User: The target is a pyrrolo-quinoline quinone repeat domain-containing protein from Chloroflexota.

Target sequence: MSGSVYIGSEDFTLRAFDSATGTPLWSYLTGGQVLGGPTATSSAVYFGSNDNNVYALDASTGANLWTVDRQRKWDTFGPENKRDYCR

Starting nanobody, numbered sequentially along the chain: QVQLQESGGGLVQAGGSLRLSCAASEHIDSLLALGWFRQAPGKEREFVAAIVNRSGRTYYADSVKGRFTISRDNAKRTQYLQMSSLKPEDTAVYYCAAMKRPGAITSPEDYDYWGQGTQVTVSS

Folding the sequences together gives this model.
């Protein structure tokens, strides 16, 4: 029974390895450091990057499924753009 | 737009060496990765090598590991592929490429800019 292990890196990559052998499968390069732990299913891996995006990739190929900017401007809906959470 | 132009291709004997260069029309500092791909007649374009611009980390296809070295000189807006111990199986058109937007390092679909290609022919 085989699966994949996903490791984020300060070198801006998320890297996938075969869990049984450690063989490199693919690497996905982002615009920033990948420091958190990814979340994976049998078909997809999800992770954040310091480039301010969240990524979903095909688990087997590393192909991009979608990308979203997690720092969308929410303060435009608050009074006078004052938000302690954002500051 | 970044324009890329390869040079240094040609005919070389098996066991020989060749250095490919790829000049860019703009500073390459802003690119995420620089890479080389190749395509032999009747085959699909395949990954050869890449360098992550910010970290300098290199990636190589298993078939060229230990024989090819990718490098870049950002001041000259140029990337290089040093090829050694060449084999007839290395015969192909070699393309330089650059990744501007996030993508998979070995996937040609994720590279945003491409050169026109330079022929490398390795005779036995």
């Amino acid at each position: 029974m085989s699966g994949s292990v996903y490791i984020g890196s300060e070198d801006f990559t998320l890297r996938a390895f075969d869990s049984a052998t450690g063989t490199p499968l693919w690497s996905y390069l982002t615009g920033g450091q990948v420091l958190g732990g990814p979340t994976a299913t049998s078909s997809a891996v999800y992770f954040g990057s310091n480039d301010n995006n969240v990524y979903a990739l095909d688990a087997s190929t590393g192909a991009n499924l979608w990308t979203v900017d997690r720092q969308r401007k929410w303060d435009t809906f608050g009074p006078e753009n004052k938000r302690d959470y954002c500051r | 737009q970044v324009q890329l132009q390869e040079s240094g291709g040609g005919l070389v004997q098996a066991g020989g060496s060749l250095r490919l260069s790829c000049a860019a029309s703009e500073h390459i500092d802003s690119l995420l990765a620089l890479g080389w791909f190749r395509q032999a007649p009747g085959k699909e374009r395949e990954f050869v090598a890449a360098i992550v611009n910010r970290s300098g980390r290199t990636y190589y296809a298993d078939s060229v590991k230990g024989r090819f070295t990718i490098s870049r000189d950002n001041a000259k807006r140029t990337q290089y592929l040093q090829m050694s111990s060449l084999k007839p199986e290395d015969t192909a058109v070699y393309y330089c490429a650059a990744m501007k937007r996030p993508g998979a390092i070995t996937s040609p679909e994720d590279y945003d800019y491409w050169g026109q290609g330079t022929q490398v022919t390795v005779s036995s």

All structures and binding changes here are computed, with no measurement to confirm them.

What happens if the binder changes from V to I at position 52 and A to I at 104?

Expert: This mutant is predicted to bind better and becomes the parent sequence. In CDR2, V52 touches target L29, while I52 also reaches D11. In CDR3, A104 only grazes the target, whereas I104 rests against Y28 and G62. Binder R57 and Y59 gain contacts with D11, though I105 loses some with S27. Larger hydrophobic side chains plausibly fill spare room, but their contributions cannot be separated.

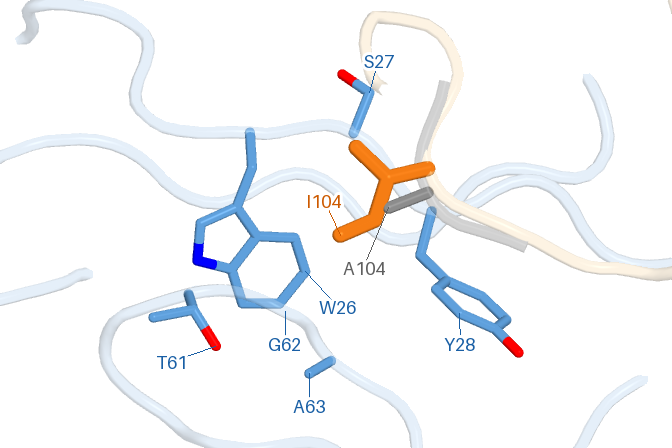
A to I at position 104 beside target Y28 and G62, with the old side chain gray, the new one orange and target residues blue. Only one of the repeated predictions is pictured each time, with dashes for its possible hydrogen bonds; some don't hold up in repeat predictions, and the text doesn't count them.

User: What about I to F at position 52 with P to L at 102?

Expert: It comes out far behind in the prediction, with no reliable placement on the target. In the parent sequence, I52 meets target D11 and L29, and P102 in CDR3 nestles against Y28, T30 and Y55. The aromatic ring may be too bulky, or the loop may need proline's rigidity.

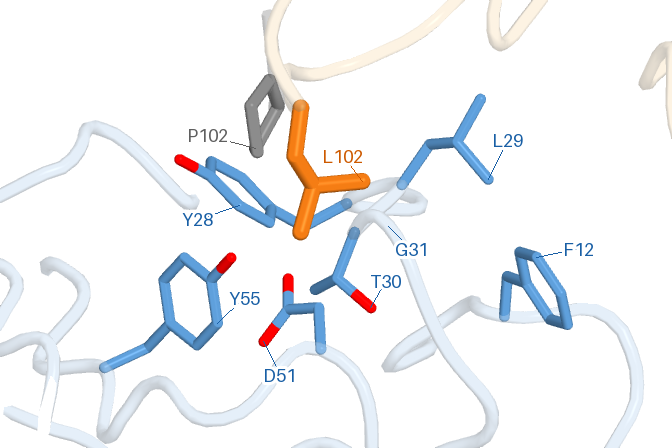
P to L at position 102, laid onto the parent's pose, near target Y28, T30 and Y55.

User: And I to L at position 104 alone?

Expert: The predicted effect is positive, and L104 is carried forward. It keeps the contacts with target Y28 and G62 and adds W26, although binder Y59 loses its hydrogen bond to D11. Leucine is the same size as isoleucine but branches farther from the backbone, which seems to suit this aromatic patch.

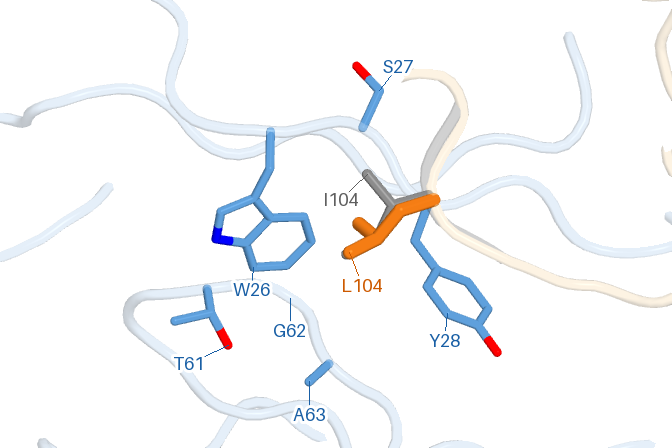
I to L at position 104 beside target W26, Y28 and G62.

User: How about I to V at position 52, G to S at 103, L to F at 104 and I to T at 105?

Expert: The mutant underperforms badly in silico, and its binding geometry is uncertain. In the parent sequence, the backbones of G103 and I105 hydrogen-bond to those of target L29 and S27, along a strand. Changing three consecutive residues could upset that pairing, while valine shortens the reach of position 52. No one mutation can be blamed.

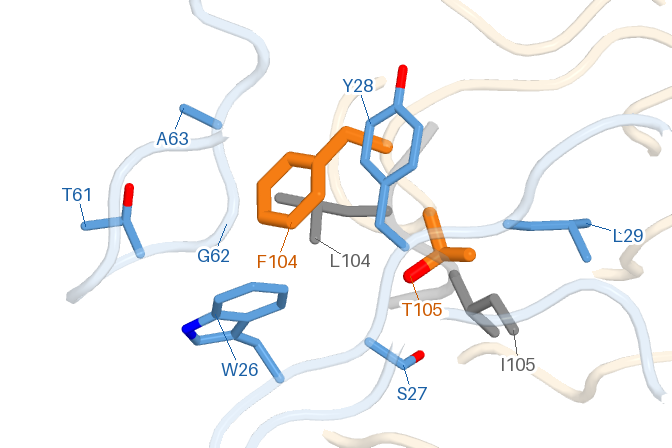
L to F at position 104 and I to T at 105, near target W26, S27, Y28 and L29.

User: What if CDR2 takes I to D at position 52 and R to D at 54?

Expert: It is predicted to bind far worse. I52 sits against target D11 and L29, and R54 against F12, but the aspartates only brush the surface. Binder L32 also loses L29, and S55 loses D11. Short, negative side chains are probably a poor match for hydrophobic neighbours and the acidic D11.

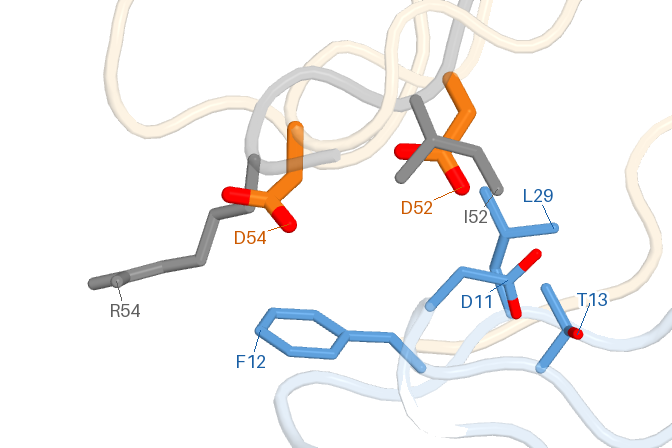
I to D at position 52 and R to D at 54, near target D11, F12 and L29.

User: What do P to Y at position 102 and L to P at 104 do?

Expert: The predicted effect is strongly negative, and no dependable complex emerges. The mutant replaces both the compact ring against target Y28, T30 and Y55 and the leucine reaching W26. Proline at 104 might also distort the backbone between the paired residues 103 and 105.

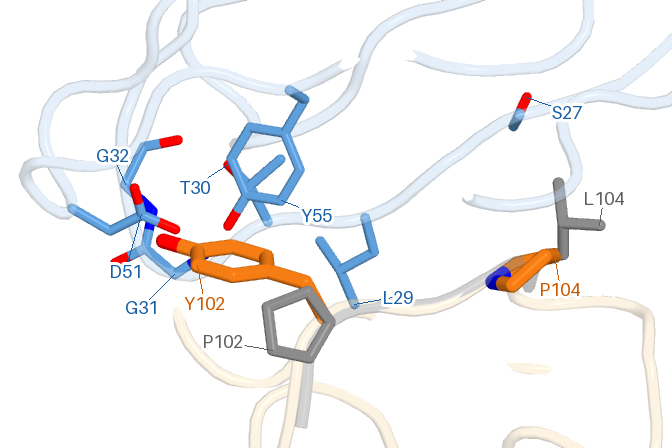
P to Y at position 102 and L to P at 104, laid onto the parent's pose, near target S27, L29, T30 and Y55.

User: And L to F at position 31 with S to A at 55?

Expert: Predicted binding is about the same, so the parent sequence stays. Position 31 in CDR1 makes no lasting target contact with either side chain. In CDR2, A55 touches target D11 as S55 does, suggesting that the hydroxyl is dispensable.

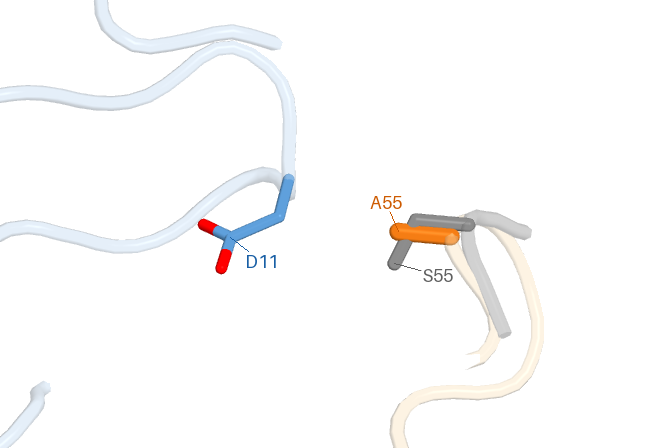
S to A at position 55 beside target D11.

User: What about R to S at position 54, Y to W at 59, L to V at 104 and I to R at 105?

Expert: This mutant falls far behind in the prediction. S54 still touches target F12, but W59 gives up S27 and only skims D11 and R15. V104 misses W26. R105 hydrogen-bonds to S27, yet lacks isoleucine's backbone pairing and L29 contact. Binder S55 loses D11, while P102 gains a backbone hydrogen bond to Y28. The lost hydrophobic contact and pairing likely outweigh the gains.

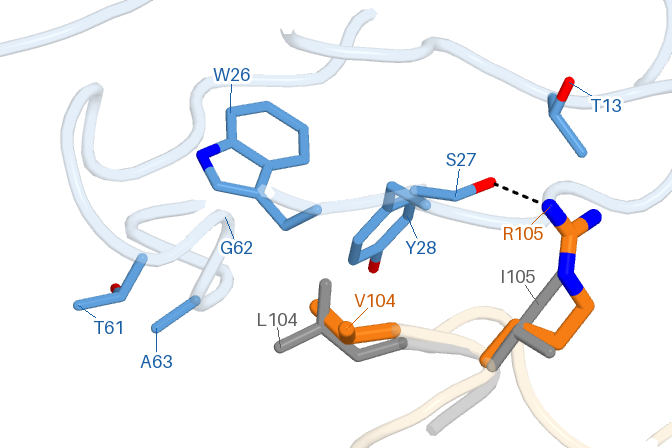
L to V at position 104 and I to R at 105, near target W26, S27 and Y28.

User: How do I to V at position 52, N to T at 53, S to A at 55 and L to T at 104 fare?

Expert: Together they are predicted to bind worse. V52 keeps target L29 but loses D11, and T104 trades the contacts with W26 and Y28 for a hydrogen bond to the G62 backbone. Position 53 stays off the target and A55 still touches D11, so the shorter side chains at 52 and 104 are the likelier causes.

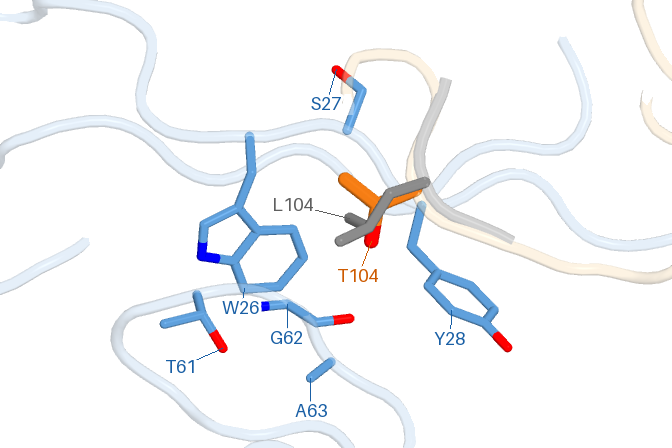
L to T at position 104 beside target W26, Y28 and G62.

User: And D to N at position 112?

Expert: The prediction is essentially unchanged, and the mutation is not kept. This CDR3 position has no steady target contact in either form, so its charge appears to matter little.

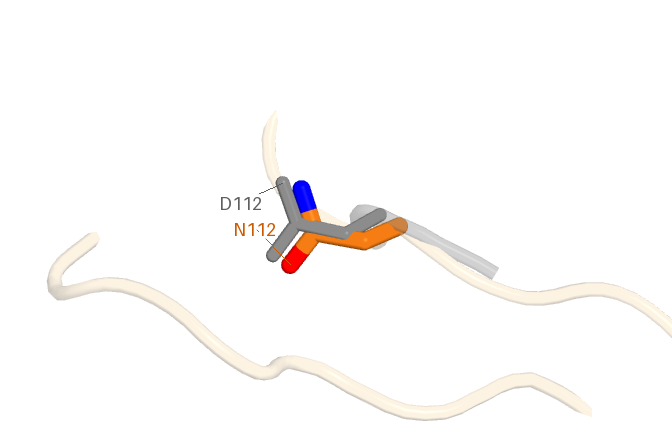
D to N at position 112, with no target residue close enough to be drawn.

User: What about A to G at position 33?

Expert: It performs on a par with the parent sequence in silico, so A33 stays. Both residues lie at the fringe of target L29, and removing this CDR1 methyl group apparently costs little.

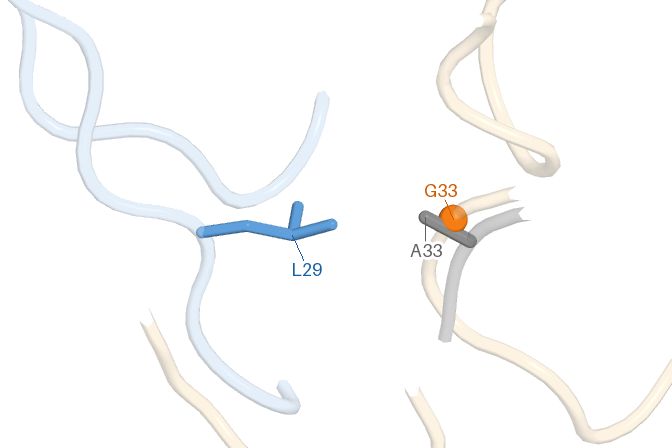
A to G at position 33 near target L29.

User: What follows from L to P at position 32, G to P at 103, L to Y at 104 and I to P at 105?

Expert: The mutant is predicted to bind much worse, and its position on the target is unresolved. In the parent sequence, L32 in CDR1 lies against target L29 and G31, and residues 103 to 105 follow the target strand. Proline restricts the backbone and has no amide hydrogen to donate, so it could disrupt that pairing, though all four mutations may contribute.

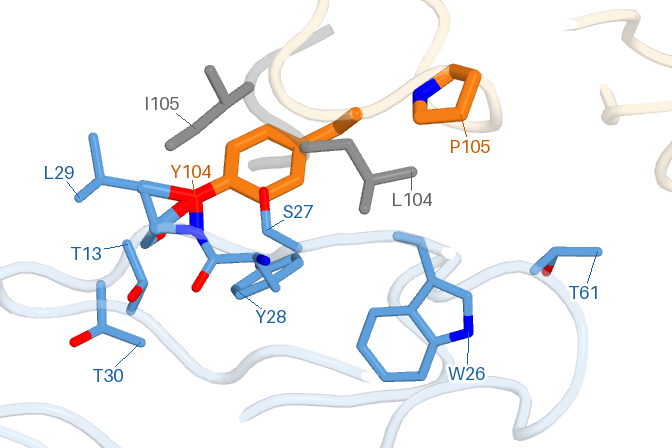
L to Y at position 104 and I to P at 105, near target W26, S27, Y28 and L29.

User: And S to R at position 55 with I to L at 105?

Expert: The predicted effect is neutral, and neither is carried forward. L105 preserves the backbone bond to target S27 and the contact with L29. R55 touches F12 as well as D11, while binder Y59 moves from S27 toward R15 and hydrogen-bonds to D11. Both positions seem to allow some variation.

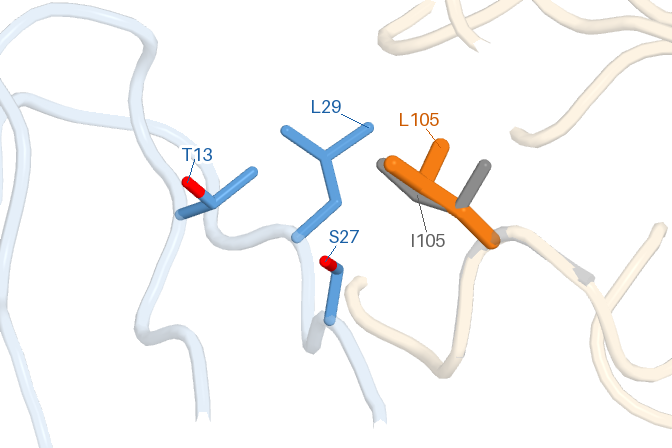
I to L at position 105 beside target T13, S27 and L29.

User: What about N to E at position 53 with L to I at 104?

Expert: It underperforms by a wide margin in silico. I104 loses target W26, consistent with the earlier comparison against leucine. Position 53 has no steady target contact before or after, yet binder S55 loses D11 and R57 loses its salt bridge to it. The added negative charge may unsettle CDR2 near that aspartate.

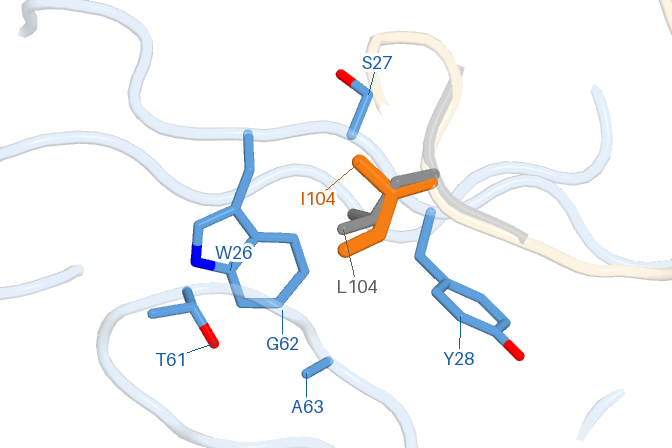
L to I at position 104 beside target W26, Y28 and G62.

User: How about A to G at position 33, N to V at 53, S to A at 55 and T to G at 106?

Expert: This mutant comes out ahead in the prediction and becomes the parent sequence. The contacts do not explain why: G33 still grazes target L29, A55 still touches D11, and positions 53 and 106 stay off the target. The mutations at 33 and 55 appear in earlier neutral mutants, so an effect of 53 or 106 on loop shape is possible but unproven.

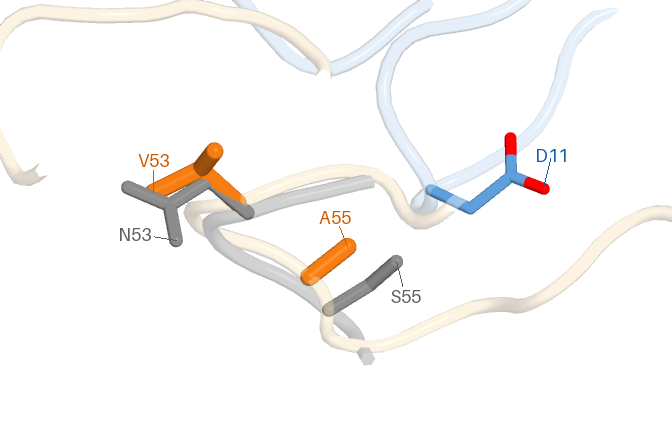
S to A at position 55 and N to V at 53, near target D11.

User: What do L to A at position 32, R to K at 54, R to N at 57 and Y to K at 59 do?

Expert: Their predicted effect is heavily negative. A32 loses target G31 and hardly reaches L29, while K54 keeps F12. N57 replaces arginine's salt bridge to D11 with a hydrogen bond. K59 forms a salt bridge to D11 where tyrosine has a hydrogen bond, but loses S27 and brings its own positive charge near R15, as R57 does in the parent sequence. The new pairing apparently cannot offset the losses.

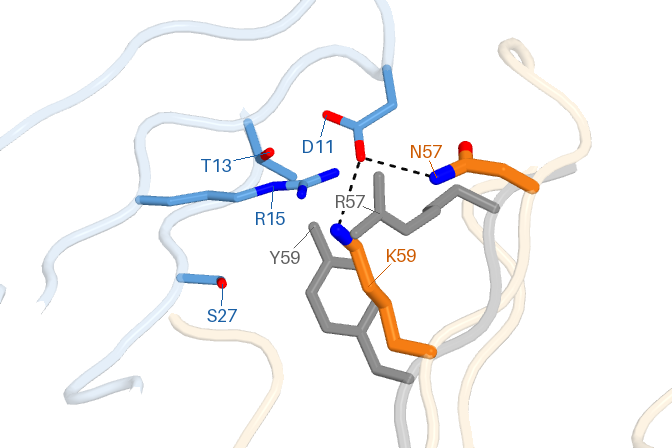
Y to K at position 59 and R to N at 57, near target D11, R15 and S27.

User: And L to N at position 104 alone?

Expert: The mutant is predicted to bind worse. Asparagine hydrogen-bonds to the backbone of target T61 but gives up leucine's contacts with W26, Y28 and G62. The two are similar in size, so this suggests that hydrophobic contact is worth more here than a polar bond.

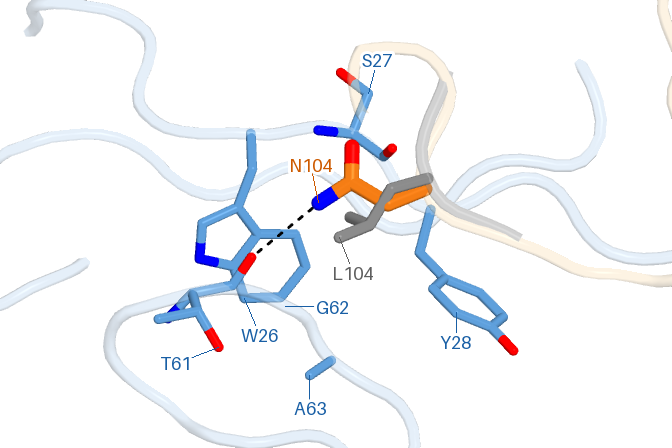
L to N at position 104 beside target W26, Y28, T61 and G62.

User: What about L to M at position 32, P to I at 102, G to I at 103 and I to P at 105?

Expert: It ends up far behind in the prediction, without a trustworthy binding arrangement. In the parent sequence, P102 meets target Y28, T30 and Y55, and the other three all contact L29. Bulk at 103 and proline at 105 could break the backbone pairing, but the individual effects are unknown.

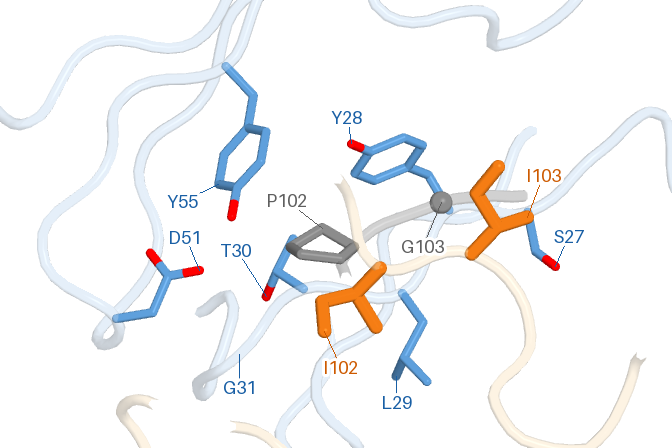
P to I at position 102 and G to I at 103, near target Y28, L29, T30 and Y55.

User: Which design is best overall?

Expert: It carries A to G at position 33, V to I at 52, N to V at 53, S to A at 55, A to L at 104 and T to G at 106. It is predicted to bind far better than the starting nanobody, with a confidently modelled interface.

Final sequence: QVQLQESGGGLVQAGGSLRLSCAASEHIDSLLGLGWFRQAPGKEREFVAAIIVRAGRTYYADSVKGRFTISRDNAKRTQYLQMSSLKPEDTAVYYCAAMKRPGLIGSPEDYDYWGQGTQVTVSS

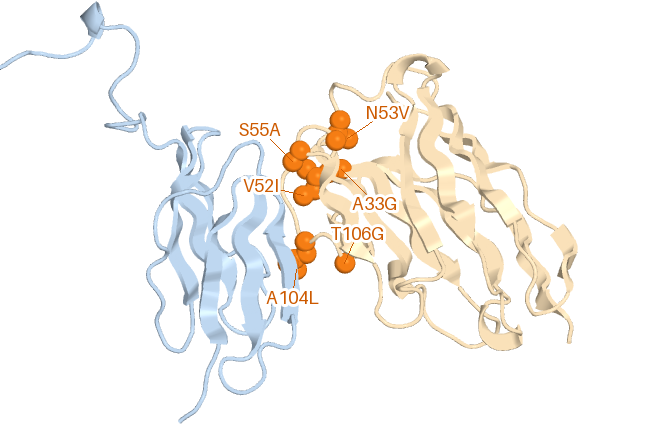
The final complex, with the target pale blue, the binder pale orange and side chains that differ from the start as orange spheres.

User: So what does this target want from a binder?

Expert: The predictions favor a CDR3 paired with the target strand through the backbones of G103 and I105, with P102 against target Y28, T30 and Y55. The clearest preference is leucine at binder position 104, reaching target W26, Y28 and G62 and outperforming both isoleucine and asparagine.

Around target L29, they favor hydrophobic side chains: binder L32, I52, M99 and isoleucine or leucine at 105. In CDR2, the best design sets R54 against target F12, with R57 forming a salt bridge and Y59 a hydrogen bond to D11. Position 55 is permissive.

They disfavor polar residues at 104, acidic residues at 52 to 54, prolines at 103 to 105, and replacing P102 or G103. Apart from the comparisons at 104, these warnings rest on combined mutations and are less certain for any single position.